# Antibody variants against the DNA mimic protein DMP19

The target was a DNA mimic protein DMP19 C-terminal domain-containing protein from Betaproteobacteria.

Target sequence: MEDLDYVLEVIEPWISQYLTHGAESLSQLEAVGVGVWLLDAEVNNGGFDQYYFNTRGALALETVQALRSIGAGEAASLLEAANKDVPILPLPDDREERIVKLEEIAESSRFASLETEYYRGREDRIALLAEYLRKSIGR

Starting antibody Fv, numbered sequentially along each chain: VH: QVQLVQSGAEVKKPGASVKVSCKASGYTFTDYPMNWVRQAPGQGLEWMGDILPSVGTAQYDKKFQGRVTMTRDTSISTAYMELSRLRSDDTAVYYCARPGKGSYGERYRNVWGQGTTVTVSS VL: DIQMTQSPSFLSASVGDRVTITCRASQGIFYFLAWYQQKPEKAPKRLIYALDNLESGVPSRFSGSGSGTEFTLTISSLQPEDFATYYCQQSLSRPKTFGQGTKLEIK

This is the structural model for those sequences.
């Protein structure tokens, strides 16, 4: 099974739990899987801006440690830097308030340069996550 | 105002190549991916690939792998899609599209070019 | 590749009707779903992104919902300007596939 297909199979129920009951409903292992995968999916789709808007950064602080745990130290450093530019984490539940917070930093944030480094990065984050999950759940 | 302006219609014979341009204005070209989507007459939308202008990396639907090349020139904020070894079933309208970045105002909304009609006929 | 299947392919309804268009993904795509409207001879226009977020300027009669593999676009009170073809698109993985489209006509 390809690494991405494996990751998605494992984390699908965890993402469903997260979307229904929030980040606090996840175990530590589940938060590593969901957090790393959501970051990678969102940043590759629409950058850090999209990541923070769609997820509110609810797992953003924990995901720095999760990335280090799977061996993705470059991505961990980039996320850590991006987190420091966001005025409050998690961002508000209210969509309009979330827009206001992200617009406040649109000109000053490092998101564009951090995204460029994220895209240039040589770490295979999905493969690292897949390896971590296989070891953690024995399959 | 964010705008994507595409090159004009093309008529090609089977076996030829076509290169469609997409000039961006009103935003920082390198901050957004650029998608290419086509639509055959009377048919639905078909995603072809995307390019990251900041680094120049492109990814293609496997259906077009080996026949399509997506490039860009950041000095003139222009993306390109070239399709080679054209067949009659490549007759379509070709669109470039910039994805939005979520809920930001009009400057960050999803934007499409006007489309470029490519006709492949003997 | 993730296939997106829309139903119905064709829909006829009256002004004021509640209209629902369904999109099914061949696997779970979470919230990585968008809805587009396309009028004849025009480029598509995105209405909804990330499952249920309306684009700026889109009327509140449009809404998105769903989870797992089943998603819906709802128009709560159909207006004459809503004649169009509607597409869903997943953005979970490349290729970022579209549904085949639903053509909406007014009776």
């Amino acid at each position: 099974m390809e690494d991405l297909d494996y990751v998605l199979e494992v984390i699908e129920p965890w993402i469903s739990q997260y979307l229904t009951h929030g980040a606090e409903s996840l175990s530590q292992l589940e938060a590593v899987g969901v957090g790393v995968w959501l970051l990678d999916a969102e940043v590759n789709n629409g950058g850090f801006d999209q990541y923070y808007f769609n997820t509110r950064g609810a797992l953003a602080l924990e995901t720095v440690q999760a990335l280090r745990s799977i061996g993705a130290g470059e991505a961990a450093s980039l996320l850590e830097a991006a987190n420091k530019d966001v005025p409050i984490l998690p961002l508000p539940d209210d969509r309009e308030e979330r827009i206001v917070k992200l617009e406040e930093i649109a000109e000053s944030s490092r998101f564009a340069s951090l995204e460029t480094e994220y895209y240039r990065g040589r770490e295979d984050r999905i493969a690292l996550l897949a390896e971590y999950l296989r070891k953690s759940i024995g399959r | 105002q964010v705008q994507l302006v595409q090159s004009g219609a093309e008529v090609k014979k089977p076996g030829a190549s076509v290169k469609v341009s997409c000039k961006a204005s009103g935003y920082t070209f390198t901050d957004y991916p650029m998608n290419w989507v086509r639509q055959a007459p009377g048919q639905g939308l078909e995603w072809m690939g995307d390019i990251l202008p900041s680094v120049g990396t492109a990814q293609y639907d496997k259906k077009f792998q080996g026949r399509v090349t997506m490039t860009r020139d950041t000095s003139i904020s222009t993306a390109y899609m070239e399709l080679s070894r054209l067949r009659s079933d490549d007759t379509a309208v070709y669109y470039c599209a910039r994805p939005g970045k979520g809920s930001y105002g009009e400057r960050y909304r999803n934007v499409w070019g006007q489309g470029t009609t490519v006709t492949v006929s003997s | 590749d993730i296939q997106m299947t829309q139903s119905p392919s064709f829909l006829s309804a009256s002004v004021g009707d509640r209209v629902t268009i369904t999109c099914r993904a061949s696997q779970g795509i979470f919230y990585f779903l968008a809805w587009y409207q396309q009028k004849p001879e025009k480029a598509p226009k995105r209405l909804i992104y990330a499952l249920d977020n309306l684009e700026s300027g889109v009327p509140s009669r449009f809404s998105g919902s769903g989870s797992g593999t089943e998603f819906t676009l709802t128009i709560s009170s159909l207006q004459p300007e809503d004649f169009a073809t509607y597409y869903c698109q997943q953005s979970l993985s490349r290729p970022k596939t579209f549904g085949q489209g639903t053509k909406l006509e007014i009776k």

All structures and binding outcomes described here were computed, not measured.

1. Light-chain F30I+N53D ranked far lower than the starting design, which remained the parent. Light-chain F30 had rested against target E12, I15 and W37, while light-chain N53 had only grazed target F53 and R95. The variant could not be placed reliably on the target, so its contacts were unknown. Losing the aromatic ring may have been costly, but the two mutations were not tested separately.

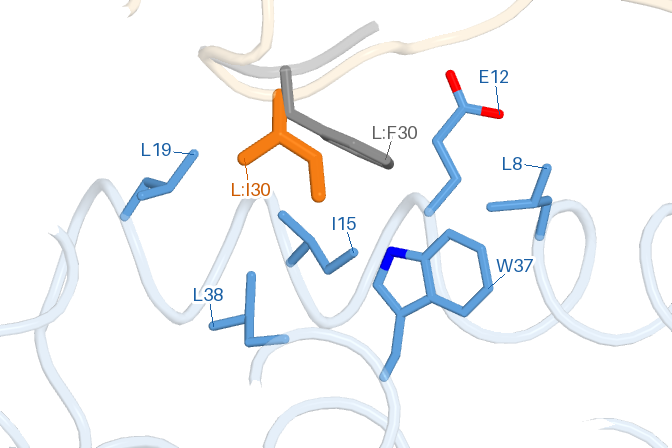
Light-chain F30I is shown with the old side chain in gray, the new one in orange, and target residues including E12, I15 and W37 in blue. These views use one predicted model apiece and draw its polar contacts as dashes; only those that persist from model to model count as bonds in the text.

2. With light-chain F30Y, predicted affinity was lower, and the parent was kept. Tyrosine still lay against target I15 and W37 but gave up the contact with target E12. A new hydrogen bond from light-chain R94 to the backbone of target N44 did not compensate. Since tyrosine differs only by a hydroxyl, this largely nonpolar helical surface seemed to suit the plain ring better.

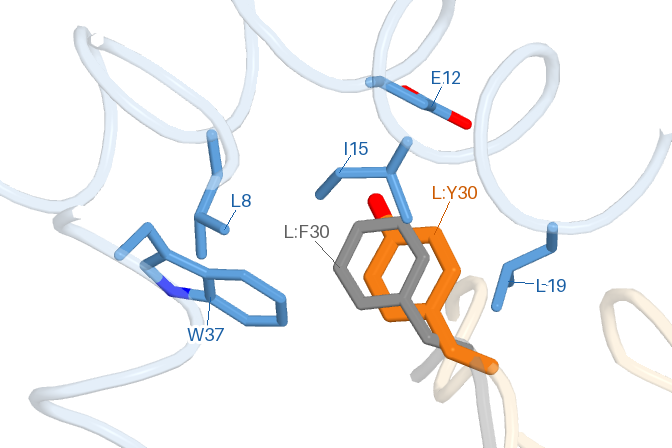
Light-chain F30Y is shown beside target L8, E12, I15, L19 and W37.

3. Light-chain N53Q gave a poorer predicted binder and was not carried forward. Glutamine offers the same amide as asparagine on a longer arm, yet both made only glancing contact with target F53 and R95. The contacts did not explain the decline.

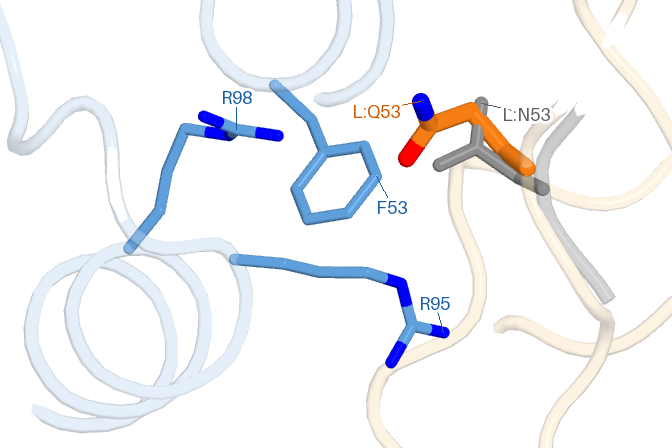
Light-chain N53Q appears with target F53, R95 and R98.

4. Computed binding went down sharply with light-chain Y31M, so the parent stood. The tyrosine had fitted against target L19, L38, E42 and N54 and had hydrogen-bonded to that glutamate. Methionine merely brushed target L19, L38 and E42, although light-chain N53 settled onto target F53. A flexible thioether supplies neither a flat ring nor a hydrogen-bond donor, and both losses probably mattered.

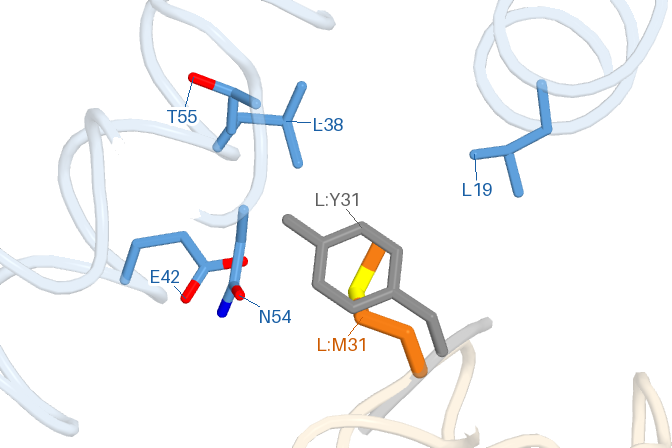
Light-chain Y31M is drawn among target L19, L38, E42 and N54.

5. The predicted effect of heavy-chain Y108I was strongly negative, and the mutation was dropped. This CDR-H3 tyrosine had only skimmed target A106; isoleucine made no lasting contact, while the backbone of heavy-chain S103 gained a hydrogen bond to target D49. These changes hardly explained so large an effect. The ring may have helped to shape its own loop.

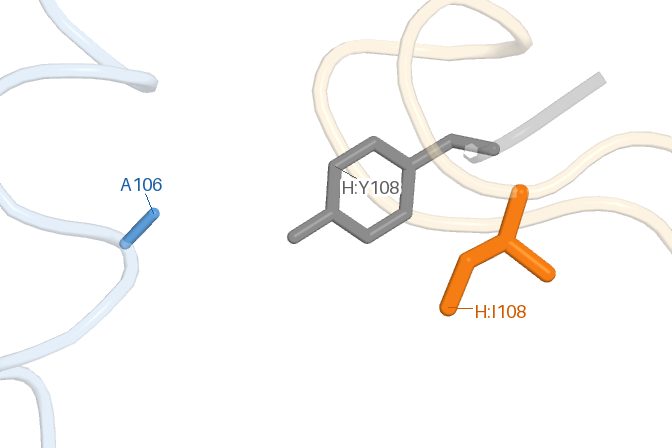
Heavy-chain Y108I is shown near target A106.

6. Heavy-chain P33N ranked about level with the parent, which was retained. The proline in CDR-H1 had lightly touched target N45, and asparagine found no consistent partner. Neither that faint contact nor the rigidity of proline appeared to be essential.

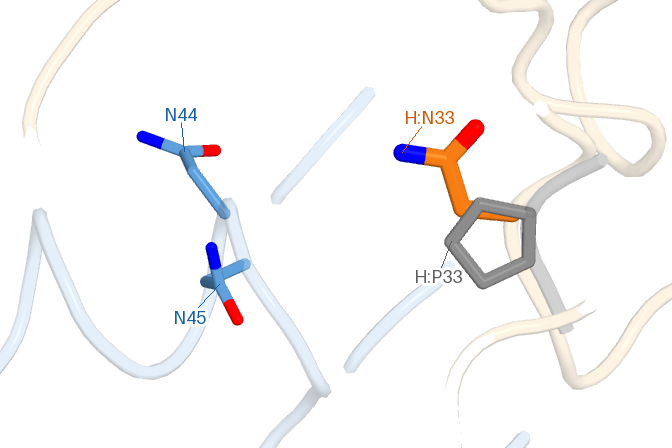
Heavy-chain P33N appears alongside target N44 and N45.

7. Heavy-chain P33M+K101S was a far poorer predicted binder and was set aside. In the parent, heavy-chain K101 had leaned on target D49 and formed a salt bridge with target E115, whereas heavy-chain P33 had scarcely reached target N45. No dependable complex was obtained for the variant. Removing a positive charge from an acidic patch was a plausible cause, but a contribution from the methionine could not be excluded.

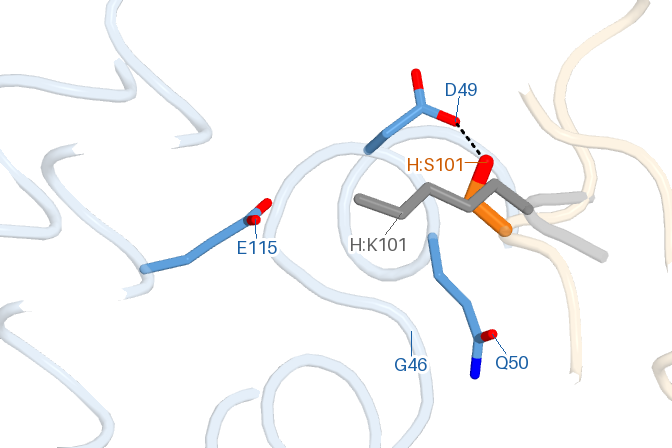
Heavy-chain K101S is shown with target G46, D49, Q50 and E115.

8. With light-chain L92F, predicted affinity was higher, and this variant became the parent. The CDR-L3 leucine had contacted target W37; phenylalanine kept that contact and also reached target L8. Elsewhere, light-chain F30 lost its contact with target W37, and light-chain R94 gained a hydrogen bond to the backbone of target N44. The larger ring probably covered the hydrophobic patch on these helices more fully.

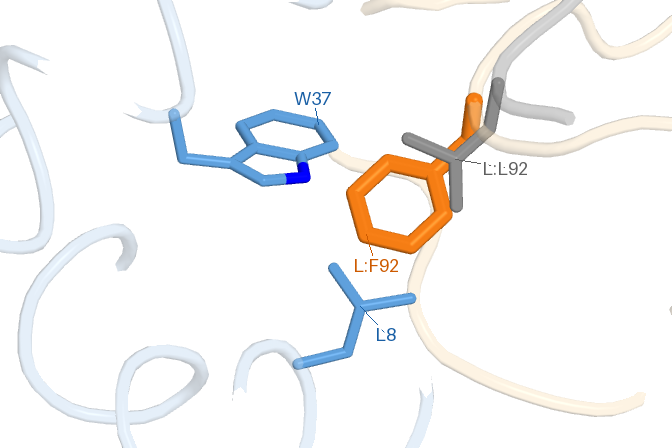
Light-chain L92F is drawn next to target L8 and W37.

9. Computed binding went up sharply with heavy-chain L52Y, which joined light-chain L92F in the new parent. The CDR-H2 leucine had rested on target Y119. Tyrosine did the same, but also lay against target N44 and hydrogen-bonded to its backbone. Nearby, heavy-chain S54 gained a hydrogen bond to target T116, and heavy-chain V55 closed against that threonine.

Some contacts disappeared: the salt bridge from light-chain D52 to target R95, the contact of light-chain N53 with that arginine, and the bond from light-chain R94 to target N44. A ring tipped with a hydroxyl, offering both surface coverage and a polar anchor, apparently outweighed these losses.

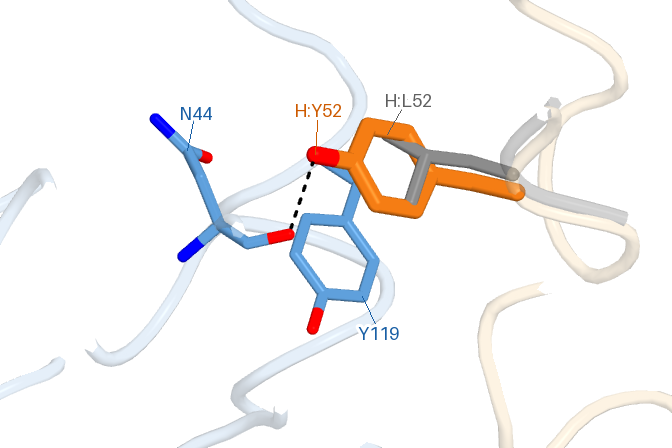
Heavy-chain L52Y is shown with target N44 and Y119.

10. The predicted effect of heavy-chain G102W was roughly neutral, and the parent kept its glycine. That CDR-H3 residue had only grazed target F53, whereas tryptophan lay against target Q50 and F53. There was evidently room for a large ring, but added contact did not in itself improve the ranking.

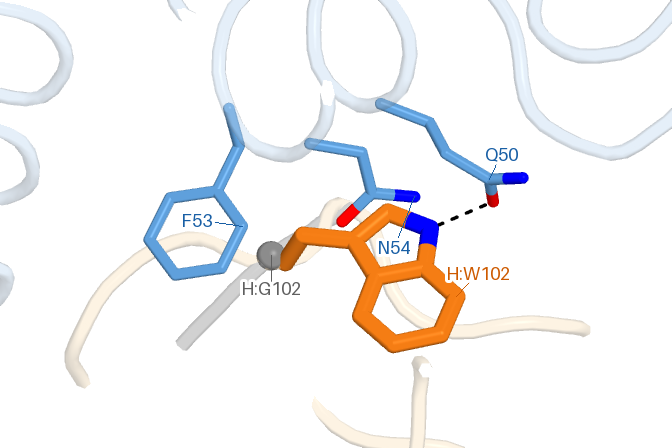
Heavy-chain G102W appears beside target Q50, F53 and N54.

11. Heavy-chain T57W ranked far lower and was discarded. Threonine had made slight contact with target Y119, and tryptophan pressed against both target Y119 and R120. However, heavy-chain Y52 no longer lay against target N44, and heavy-chain V55 parted from target T116. The bulky indole probably won its own contacts by disturbing better-placed neighbors in CDR-H2.

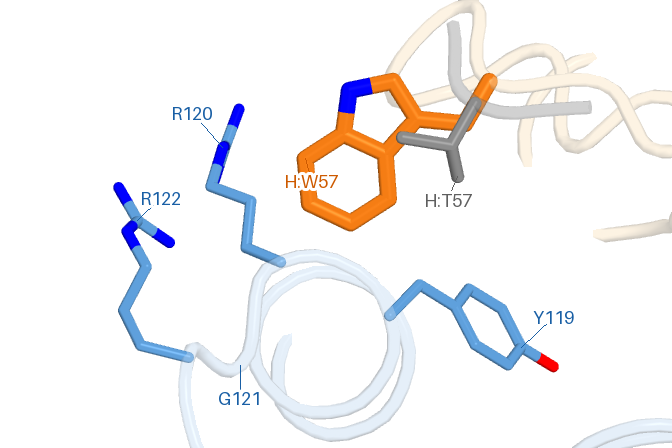
Heavy-chain T57W is drawn with target Y119, R120, G121 and R122.

12. With heavy-chain S103G+Y104R, predicted affinity was about the same, so the parent stayed. The serine had hydrogen-bonded to target R95, and the tyrosine had covered target D49, L102 and E103. In their place, glycine brushed target I99 and arginine formed a salt bridge with target E96. Heavy-chain R107 gained a salt bridge with target D49 and contact with target A106, while heavy-chain Y108 met target E103. The loop seemed to exchange one set of interactions for another of similar value.

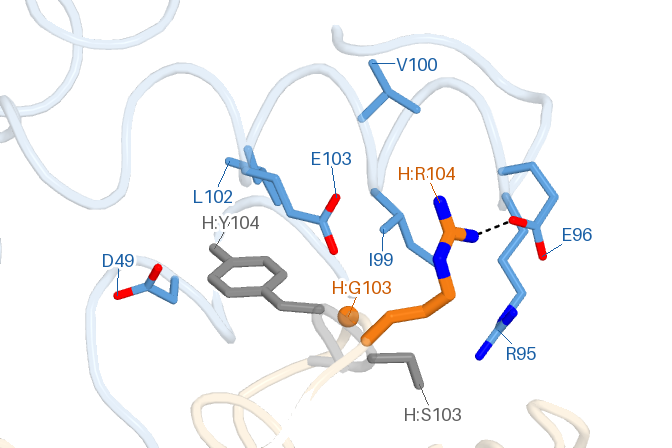
Heavy-chain S103G+Y104R is shown among target D49, R95, E96, I99, L102 and E103.

13. Light-chain I29V+Y49D was a better predicted binder, and both mutations passed into the parent. Neither residue at light-chain position 29 engaged the target consistently. The framework tyrosine had rested on target F53, and the aspartate replacing it had no regular partner.

The gains lay elsewhere: heavy-chain Y104 settled onto target F53, heavy-chain T57 hydrogen-bonded to the backbone of target Y119, and light-chain S91 gained a hydrogen bond to target N45. Contacts were lost between heavy-chain K101 and target D49, and between light-chain Y31 and target L38. The benefit was probably an indirect adjustment of the fit, and neither mutation could be credited alone.

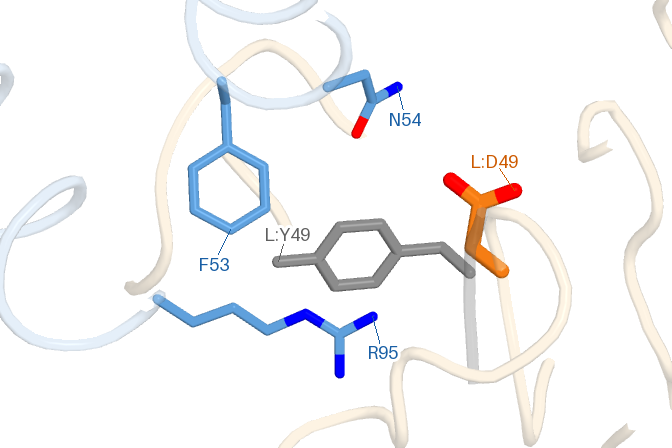
Light-chain Y49D appears with target F53, N54 and R95.

14. For heavy-chain V55R, the predicted effect was strongly negative, and the parent was unchanged. Valine had nestled against target T116, Y119 and R120. Arginine instead lay along target R120 and R122 and hydrogen-bonded to the backbone of target G121, bringing its positive charge close to that of target R122. The backbone of light-chain G28 also lost its hydrogen bond to target E12. Repulsion and the loss of a compact fit likely outweighed the gains, which included a salt bridge between heavy-chain R107 and target E107.

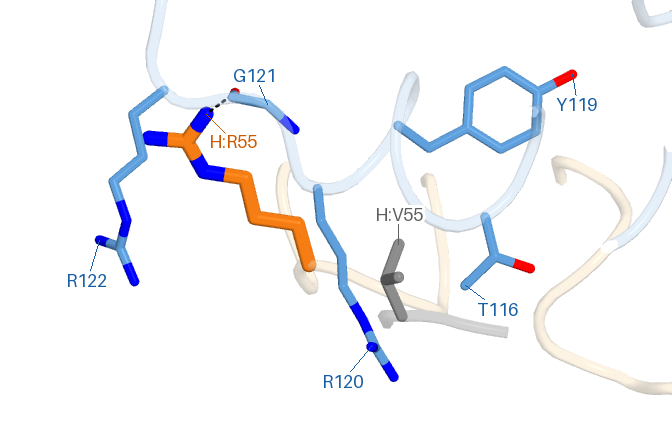
Heavy-chain V55R is shown beside target T116, Y119, R120, G121 and R122.

15. Computed binding hardly moved with heavy-chain G102Y, which was not adopted. Glycine had skimmed target Q50 and F53, and tyrosine made fuller contact with the latter. Heavy-chain K101 and S103 gained interactions with target D49, but heavy-chain Y104 lost target F53 and I99. As with tryptophan, a ring at this position appeared to be tolerated without net benefit.

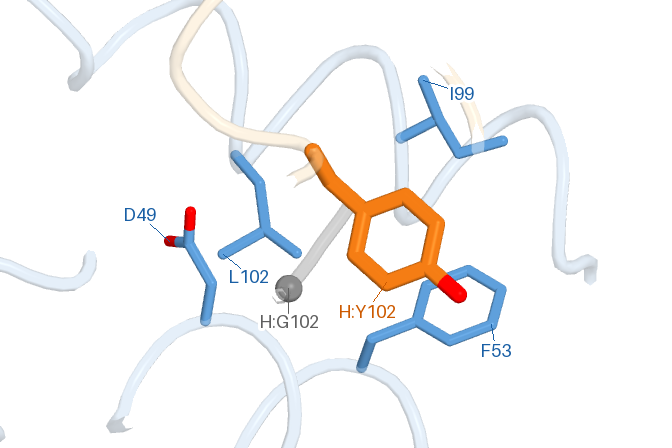
Heavy-chain G102Y is drawn with target D49, F53, I99 and L102, with the old binder laid onto the new pose.

16. Heavy-chain P33S ranked about the same as the parent and did not replace it. Proline had been in faint contact with target N44, N45 and Y119, and serine held none of these. Light-chain K96 lost a hydrogen bond to target N45, while heavy-chain S103 gained contact with target F53. Together with the asparagine variant, this suggested that small polar residues were acceptable at heavy-chain position 33.

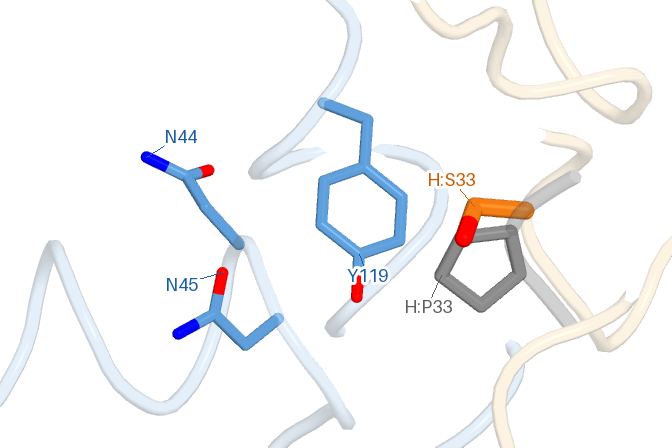
Heavy-chain P33S appears near target N44, N45 and Y119.

17. Heavy-chain S103D left predicted affinity essentially unchanged, and the parent was kept. Serine had only brushed target F53; aspartate lay against it and formed a salt bridge with target R95. Heavy-chain K101, Y104 and R107 also gained contacts with target D49, L102 and A106, respectively. The cost of stripping water from charged groups may have offset these additions.

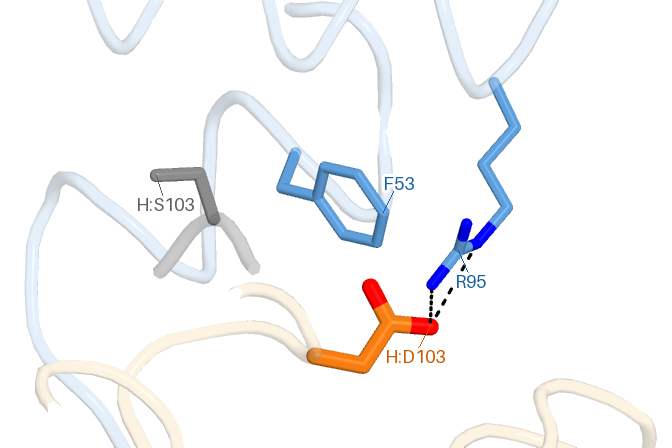
Heavy-chain S103D is shown with target F53 and R95, with the old binder superimposed on the new pose.

The best design overall was variant 13, carrying heavy-chain L52Y and light-chain I29V+Y49D+L92F. It ranked far higher than the starting design, and its interface was predicted with confidence.

Final sequence: VH: QVQLVQSGAEVKKPGASVKVSCKASGYTFTDYPMNWVRQAPGQGLEWMGDIYPSVGTAQYDKKFQGRVTMTRDTSISTAYMELSRLRSDDTAVYYCARPGKGSYGERYRNVWGQGTTVTVSS VL: DIQMTQSPSFLSASVGDRVTITCRASQGVFYFLAWYQQKPEKAPKRLIDALDNLESGVPSRFSGSGSGTEFTLTISSLQPEDFATYYCQQSFSRPKTFGQGTKLEIK

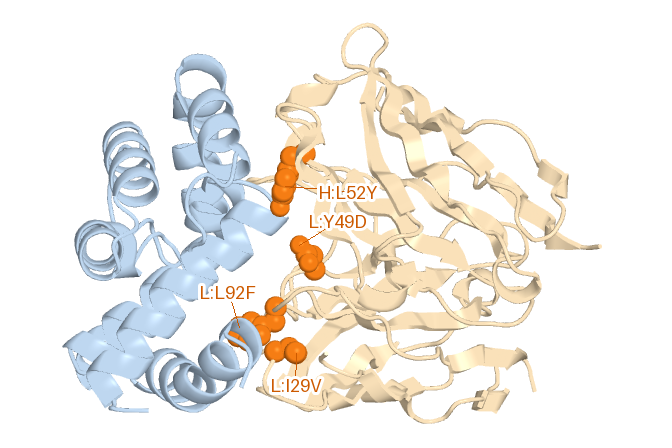
The whole final complex is shown with the target in pale blue, the binder in pale orange, and the side chains that differ from the start as orange spheres.

On the light chain, the predictions favored aromatic side chains against the target's helices. Phenylalanine suited position 30, facing target E12, I15, S16 and L19, and position 92, facing target L8, I15 and W37. Tyrosine suited light-chain position 31, where it hydrogen-bonded to target E42. Light-chain F32 against target L38, A41 and E42, light-chain S91 and K96 bonded to target N45, and light-chain D52 paired with target R95 supported this side of the model but were never varied.

On the heavy chain, the predictions favored tyrosine at position 52, spanning target N44 and Y119, with compact valine and threonine at positions 55 and 57. They also favored keeping heavy-chain Y108 and, less certainly, the positive charge of heavy-chain K101 opposite target E115. Heavy-chain positions 33 and 102 to 104 accepted several substitutions without gain.

The changes to avoid, by these predictions, were a positive charge at heavy-chain position 55 beside the target's arginines, a bulky ring at heavy-chain position 57, glutamine at light-chain position 53, and the tested replacements of light-chain F30 and Y31. The target appeared to reward well-placed rings and hydrogen bonds more than added contact alone.